The starting design was a helical minibinder of 65 residues, directed against a HEAT repeat domain-containing protein from Hymenobacteraceae.

Target sequence: MTTAEFQALLTEGKPKSKGHADEAALFILENGEDLLAALWPCLFDLNPGVRSRAAHVVEAVAKKQPSWFKPYQNEILENLALPELDPAFYFFIPSLLGLLHWSDEEVPTVVDRLQYWLQYLDHQFVKVFCLQSLTDLARQQPWLKQEVEELMHHHMAKGGKAINARGRMLLKILAKL

Starting design: MTKAQKRAEKLFKMIEDGDEKFSKKFEDNPDENMMLYEALHQLVDQAEDEDELSDFLDDWEEIIS

Computed backbone of the complex, before any changes:
């Protein structure tokens, strides 16, 4: 399946629906990691629906096969180091970062960016995804536990219902680390 | 389906059918509209229980109101 074929597939469906994103994710999972190279440009498509559906595909595949994303992790890190992130990355980056495996040398860059977004982005759901990813990283790097617990309490005290609901669950996970 | 799941389904249908209040609120910022829509899908898929899902939907509806 080529990039053009993925683009055509992800264009189909009612506006603002998932369309065929779950089918595309399943197809990639069944047919192998090389198909990610064909999907990846759809994250930057001119059509916002295609970008959103491609982001959904990436998250779904990363949940099952995070190691398949190794070829893209340097590109992700380079974008995290930029002063302003390419808007195309906002659709999936906060939730994706915690799903992927990072080396001890890479973790500080990932954590710093998640904390930056948590502090400065005025979007409650981005904050939820940042807190989730920080918790996922603390499972891989237990020395993060205390810092992530402090951040969790801080943002729950300032946050709305969504942050508090997810935060209560994530604090239970952190307590068991 | 639970009450919160039925509520989420109704909301997805309104958005997909092009509810005018939705379209008009974000007509000048279509990427933000798609970001909010994708966030809703991810949160619904990730919700652990009825109360968490209800809390997500409350906050989501407040943003679009």
């Amino acid at each position: 399946m080529t990039t053009a074929e993925f683009q055509a597939l992800l264009t189909e469906g009612k506006p603002k629906s998932k369309g065929h994103a779950d089918e595309a994710a399943l197809f990639i999972l069944e047919n192998g990691e090389d198909l990610l190279a064909a999907l990846w440009p759809c994250l930057f498509d001119l059509n916002p629906g295609v970008r959103s559906r491609a982001a959904h595909v990436v998250e779904a595949v990363a949940k099952k096969q995070p190691s398949w994303f190794k070829p893209y992790q340097n590109e992700i890190l380079e974008n995290l180091a930029l002063p302003e992130l390419d808007p195309a990355f906002y659709f999936f980056i906060p939730s994706l970062l915690g799903l992927l495996h990072w080396s001890d040398e890479e973790v500080p860059t990932v954590v710093d960016r998640l904390q930056y977004w948590l502090q400065y982005l005025d979007h409650q759901f981005v904050k939820v995804f940042c807190l989730q990813s920080l918790t996922d990283l603390a499972r891989q790097q237990p020395w993060l536990k205390q810092e992530v617990e402090e951040l969790m309490h801080h943002h729950m005290a300032k946050g709305g219902k969504a942050i508090n609901a997810r935060g209560r669950m994530l604090l239970k996970i952190l307590a068991k680390l | 389906m639970t009450k919160a799941q039925k509520r989420a389904e109704k909301l997805f249908k309104m958005i997909e059918d092009g509810d005018e209040k939705f379209s008009k609120k974000f007509e000048d910022n279509p990427d933000e509209n798609m970001m909010l829509y994708e966030a809703l899908h991810q949160l619904v898929d990730q919700a652990e229980d009825e109360d968490e899902l209800s809390d997500f939907l409350d906050d989501w509806e407040e943003i679009i109101s």

All structures and binding outcomes described here were computed, not measured.

The binder sat mainly on its third and fourth helices. Helix 3 ran from the target's K14–K18 loop and R51 across the aromatic residues F91, F125 and F129. Helix 4 also covered target F125 and turned acidic side chains toward target K161, R166 and R168, while helix 1 met the K14–K18 loop. This design served as the first lead.

## Trial 1: D45G

Binder D45, in helix 3, formed a salt bridge with target K18. Predicted affinity after D45G was essentially unchanged, and the starting design remained the current lead. Glycine made no stable contact, suggesting that this salt bridge contributed little.

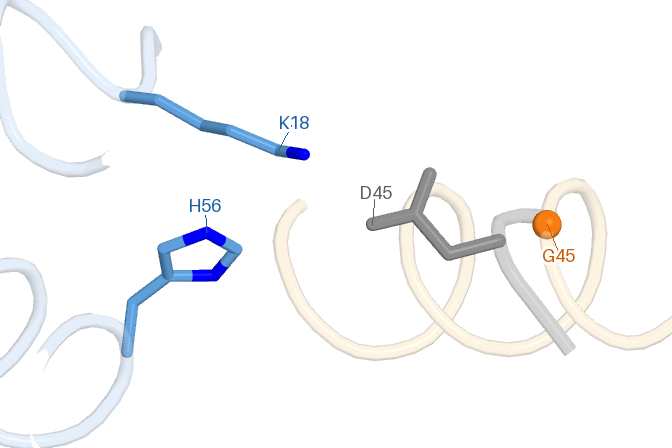
D45G near target K18 and H56, with the old side chain in gray, the new residue in orange and target residues in blue. Each close-up shows one of several predicted models, with close polar atoms joined by dashes; the discussion ignores those that don't recur across predictions.

## Trial 2: E52L

Binder E52, in helix 4, lay against target A165 and paired with R166. Checked in silico, E52L looked like a severe downgrade and was dropped. The variant could not be placed reliably on the target, possibly because leucine offered R166 no compensating charge.

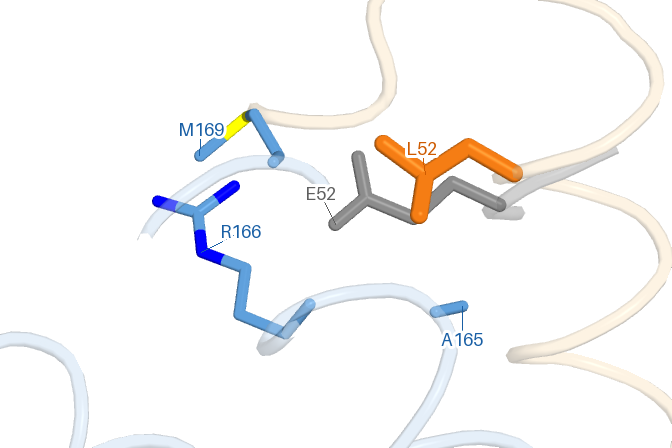
E52L with target A165, R166 and M169.

## Trial 3: D17A

Binder D17, in helix 1, formed a salt bridge with target K14. The prediction for D17A was an improvement, and the variant became the current lead. Alanine made no lasting contact, but binder P30, D31 and M35 gained packing against target P48, P87 and H123, respectively. Releasing the salt bridge may have let the start of helix 3 settle closer.

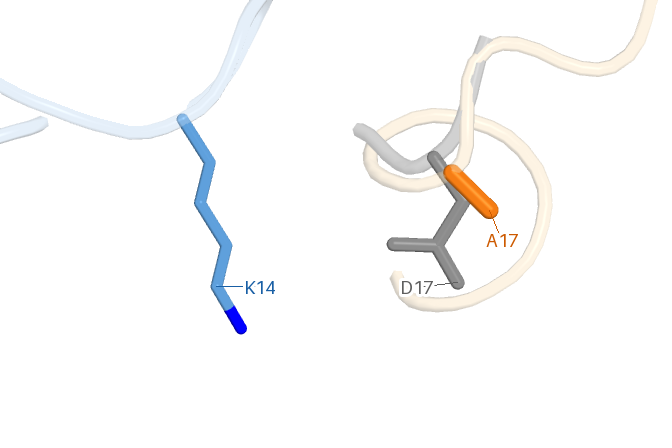
D17A with target K14.

## Trial 4: W60I

Binder W60, in helix 4, rested on target F125. Modelled engagement of the target waned with W60I, so tryptophan stayed. Isoleucine still reached F125, but a smaller, branched side chain probably covered the ring less well than the broad indole.

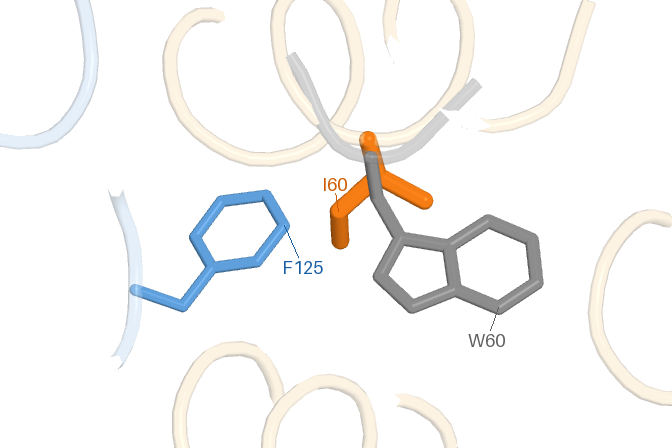
W60I with target F125.

## Trial 5: H41S and F56L

Binder H41, in helix 3, touched target K18 and hydrogen-bonded to the K16 backbone, while binder F56, in helix 4, touched target A162. Predicted affinity after H41S and F56L together was reduced, and neither was kept. Serine only grazed K18, leucine contacted target F125 instead of A162, and binder D59 lost its packing with A162. Either mutation could have been responsible.

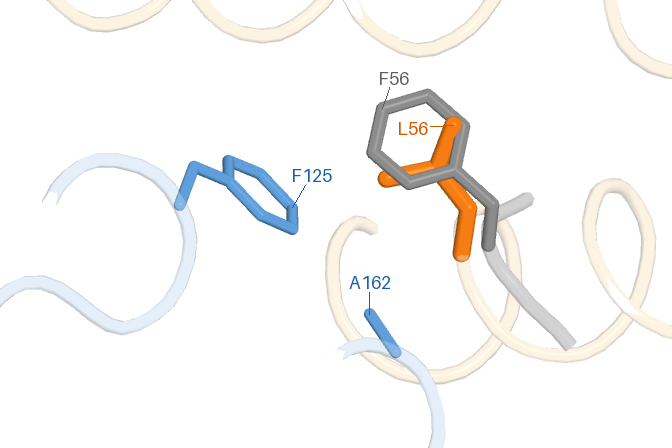
F56L with target F125 and A162.

## Trial 6: I63L

Binder I63, in helix 4, also leaned on target F125. In silico, I63L looked like a wash, and the current lead stood. Leucine preserved the contact, suggesting that either aliphatic shape could serve here.

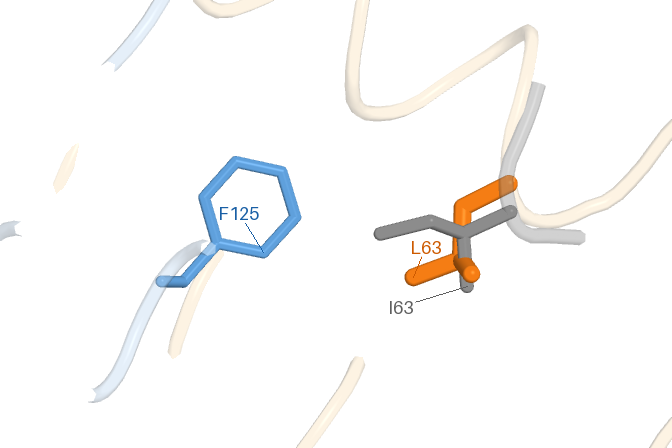
I63L with target F125.

## Trial 7: E52S

E52S replaced the binder glutamate beside target A165 and R166 with a small polar residue. The computed result was a setback, and the mutation was discarded. Serine lost the salt bridge and scarcely reached A165. As with leucine, the missing charge was the likely cause, although the penalty was milder.

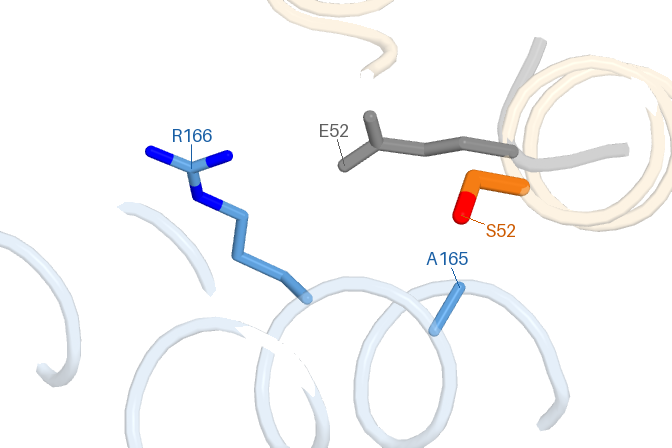
E52S with target A165 and R166.

## Trial 8: E52Y

E52Y placed an aromatic ring at the same binder position, facing target A165 and R166. Predicted engagement fell sharply, and glutamate was retained. No dependable binding mode emerged. Together, the substitutions at this position suggested that losing the charge was costly and that uncharged bulk compounded the loss.

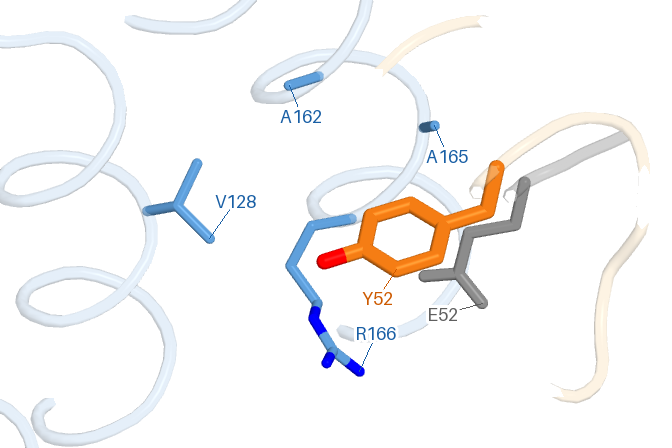
E52Y with target V128, A162, A165 and R166.

## Trial 9: A39Y

Binder A39, in helix 3, sat against target F125 and F129. Expected affinity after A39Y was reduced, so alanine stayed. Tyrosine contacted target F91 and H123 instead, and binder P30, D31 and M34 each lost packing. The ring was probably too large for the space that the methyl group had filled.

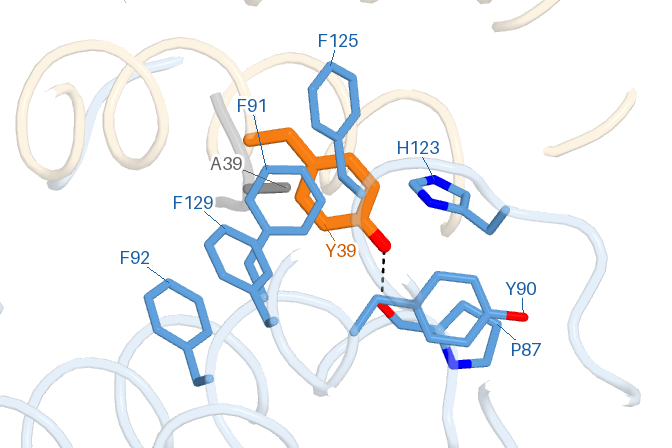
A39Y with target residues including F91, H123, F125 and F129.

## Trial 10: D59R

Binder D59, in helix 4, touched target F125 and hydrogen-bonded to the backbone of K161 and A162. On computational testing, D59R looked like a major downgrade and was rejected. It gave no reliable complex. Aspartate suits the exposed backbone NH groups at the start of a target helix, whereas arginine presumably could not accept those bonds and brought positive charge near K161.

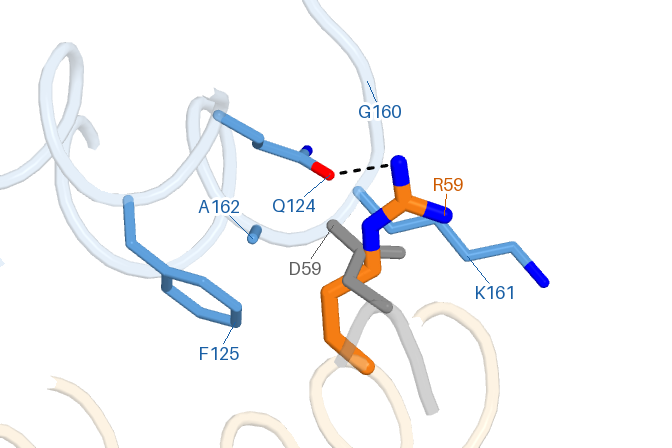
D59R with target Q124, F125, G160, K161 and A162.

## Trial 11: D31R

Binder D31, early in helix 3, paired with target R51 and touched P87 and F91. D31R amounted to a large predicted setback and was not kept. The binder shifted, and arginine formed a salt bridge with target E59 while contacting S52, A55 and F91. Repulsion from R51 may have driven the move, for which the new contacts evidently did not compensate.

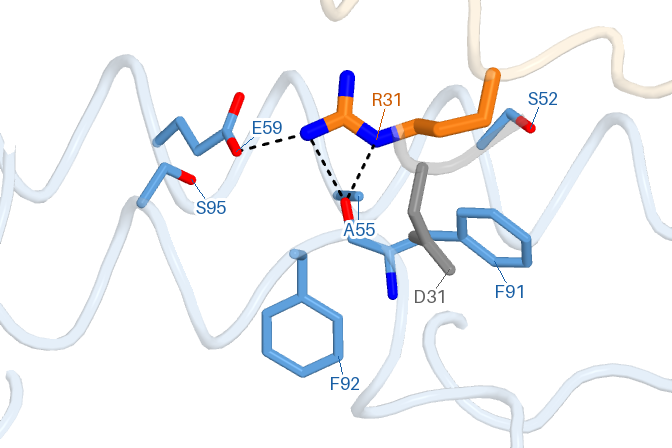
D31R with target residues including S52, E59 and F91, the old binder superimposed on the new pose.

## Trial 12: L43R

Binder L43, in helix 3, lay across target F125 and F129. Computed engagement dropped steeply with L43R, and leucine remained. The bound arrangement became uncertain, most likely because burying a charge against these rings was unfavorable.

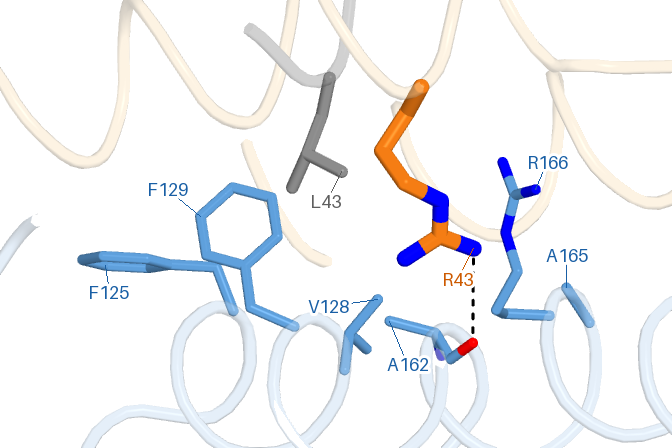
L43R with target residues including F125, F129 and R166.

## Trial 13: M34Y

Binder M34, in helix 3, contacted target K16, P48, S52 and F91. Predicted affinity after M34Y was lower, so methionine was kept. Tyrosine exchanged the F91 contact for target G49, and binder Q46 lost its hydrogen bond to target R166. A flexible chain may have fitted this site better than a rigid ring.

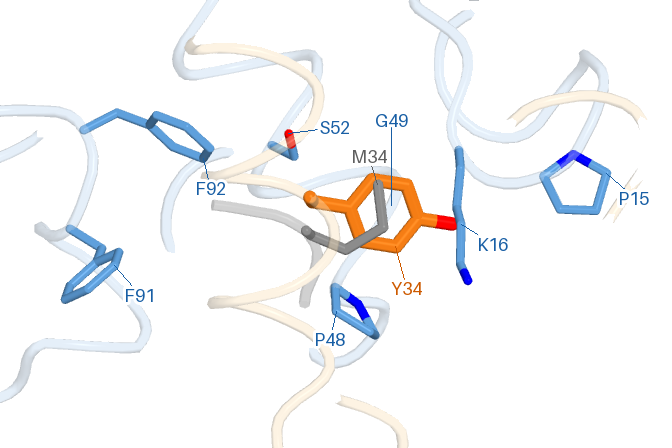
M34Y with target residues including K16, P48, G49, S52 and F91.

## Trial 14: L36M

Binder L36, in helix 3, had no persistent contact with the target. Checked in silico, L36M made little difference and was not adopted. Methionine reached target F125, but further packing on this already well-covered ring apparently added little.

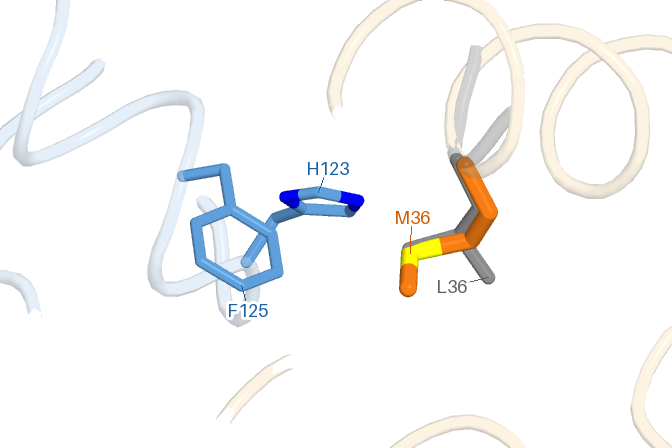
L36M with target H123 and F125.

## Trial 15: E38F

Binder E38, in helix 3, hydrogen-bonded to target H56 but lay close to the like-charged target E59. The computed verdict on E38F was an improvement, and it joined D17A in the current lead. Phenylalanine nestled against target A55, H56, F91 and F92, while binder H41 and Q42 gained contacts with H56. The benefit probably combined relief of charge repulsion with new nonpolar packing.

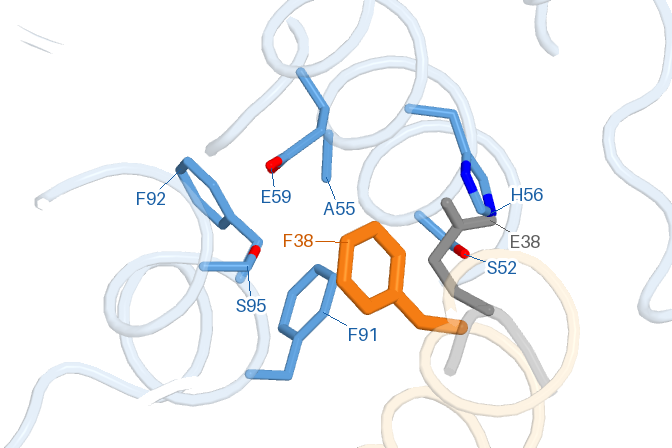
E38F with target residues including A55, H56, E59, F91 and F92.

## Trial 16: Q46I

Binder Q46, late in helix 3, hydrogen-bonded to target R166. Predicted engagement intensified with Q46I, and the mutation was carried forward. Isoleucine packed against target F129 and R166, and its backbone hydrogen-bonded to R166. It thus appeared to add hydrophobic contact without giving up a polar link.

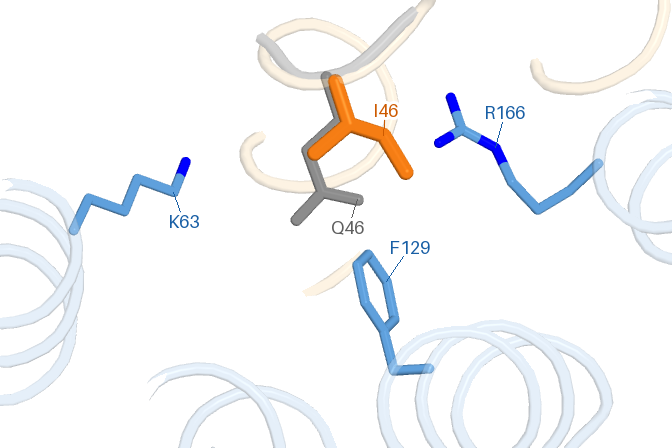
Q46I with target K63, F129 and R166.

## Trial 17: S23N and M35F

Binder S23, in helix 2, had no regular target contact, while binder M35, in helix 3, touched target F91 and H123. Predicted affinity after S23N and M35F together was improved, and both entered the current lead. Asparagine only brushed target K16, whereas phenylalanine kept methionine's partners and added target F92, F125, V126 and F129. Fuller packing of this aromatic patch was a plausible explanation, but neither mutation was tested alone.

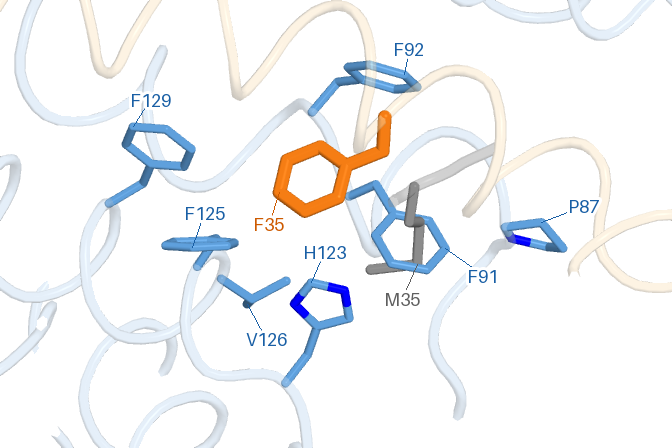
M35F with target P87, F91, F92, H123, F125, V126 and F129.

## The final design and the target's preferences

The highest-ranked design carried D17A, S23N, M35F, E38F and Q46I. It was predicted to bind far better than the starting design, with a confidently modelled interface.

Final sequence: MTKAQKRAEKLFKMIEAGDEKFNKKFEDNPDENMFLYFALHQLVDIAEDEDELSDFLDDWEEIIS

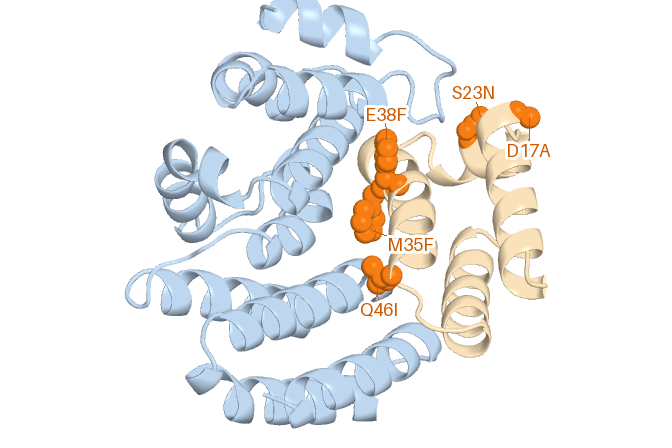
The final complex, with the target in pale blue, the binder in pale orange and side chains that differ from the start as orange spheres.

The predictions favor a hydrophobic face on binder helix 3, matched in size to the target's aromatic surface. That means phenylalanine at 38 beside target H56, a small residue at 39, and aliphatic side chains at 43 and 46, with flexible methionine at 34. Phenylalanine at 35 also fits, though its support comes from a paired mutation. On helix 4, tryptophan is preferred to isoleucine at 60, over target F125.

Around this core, the predictions favor acidic binder residues at particular sites: D31 for target R51, E52 for target R166, and D59 for the backbone of target K161 and A162. Not every salt bridge matters, since those from binder positions 17 and 45 to the target's lysine-rich loop appeared dispensable. The models argue against arginine at binder positions 31, 43 and 59, tyrosine at 34 and 39, loss of the charge at 52, and an acid at 38 next to target E59.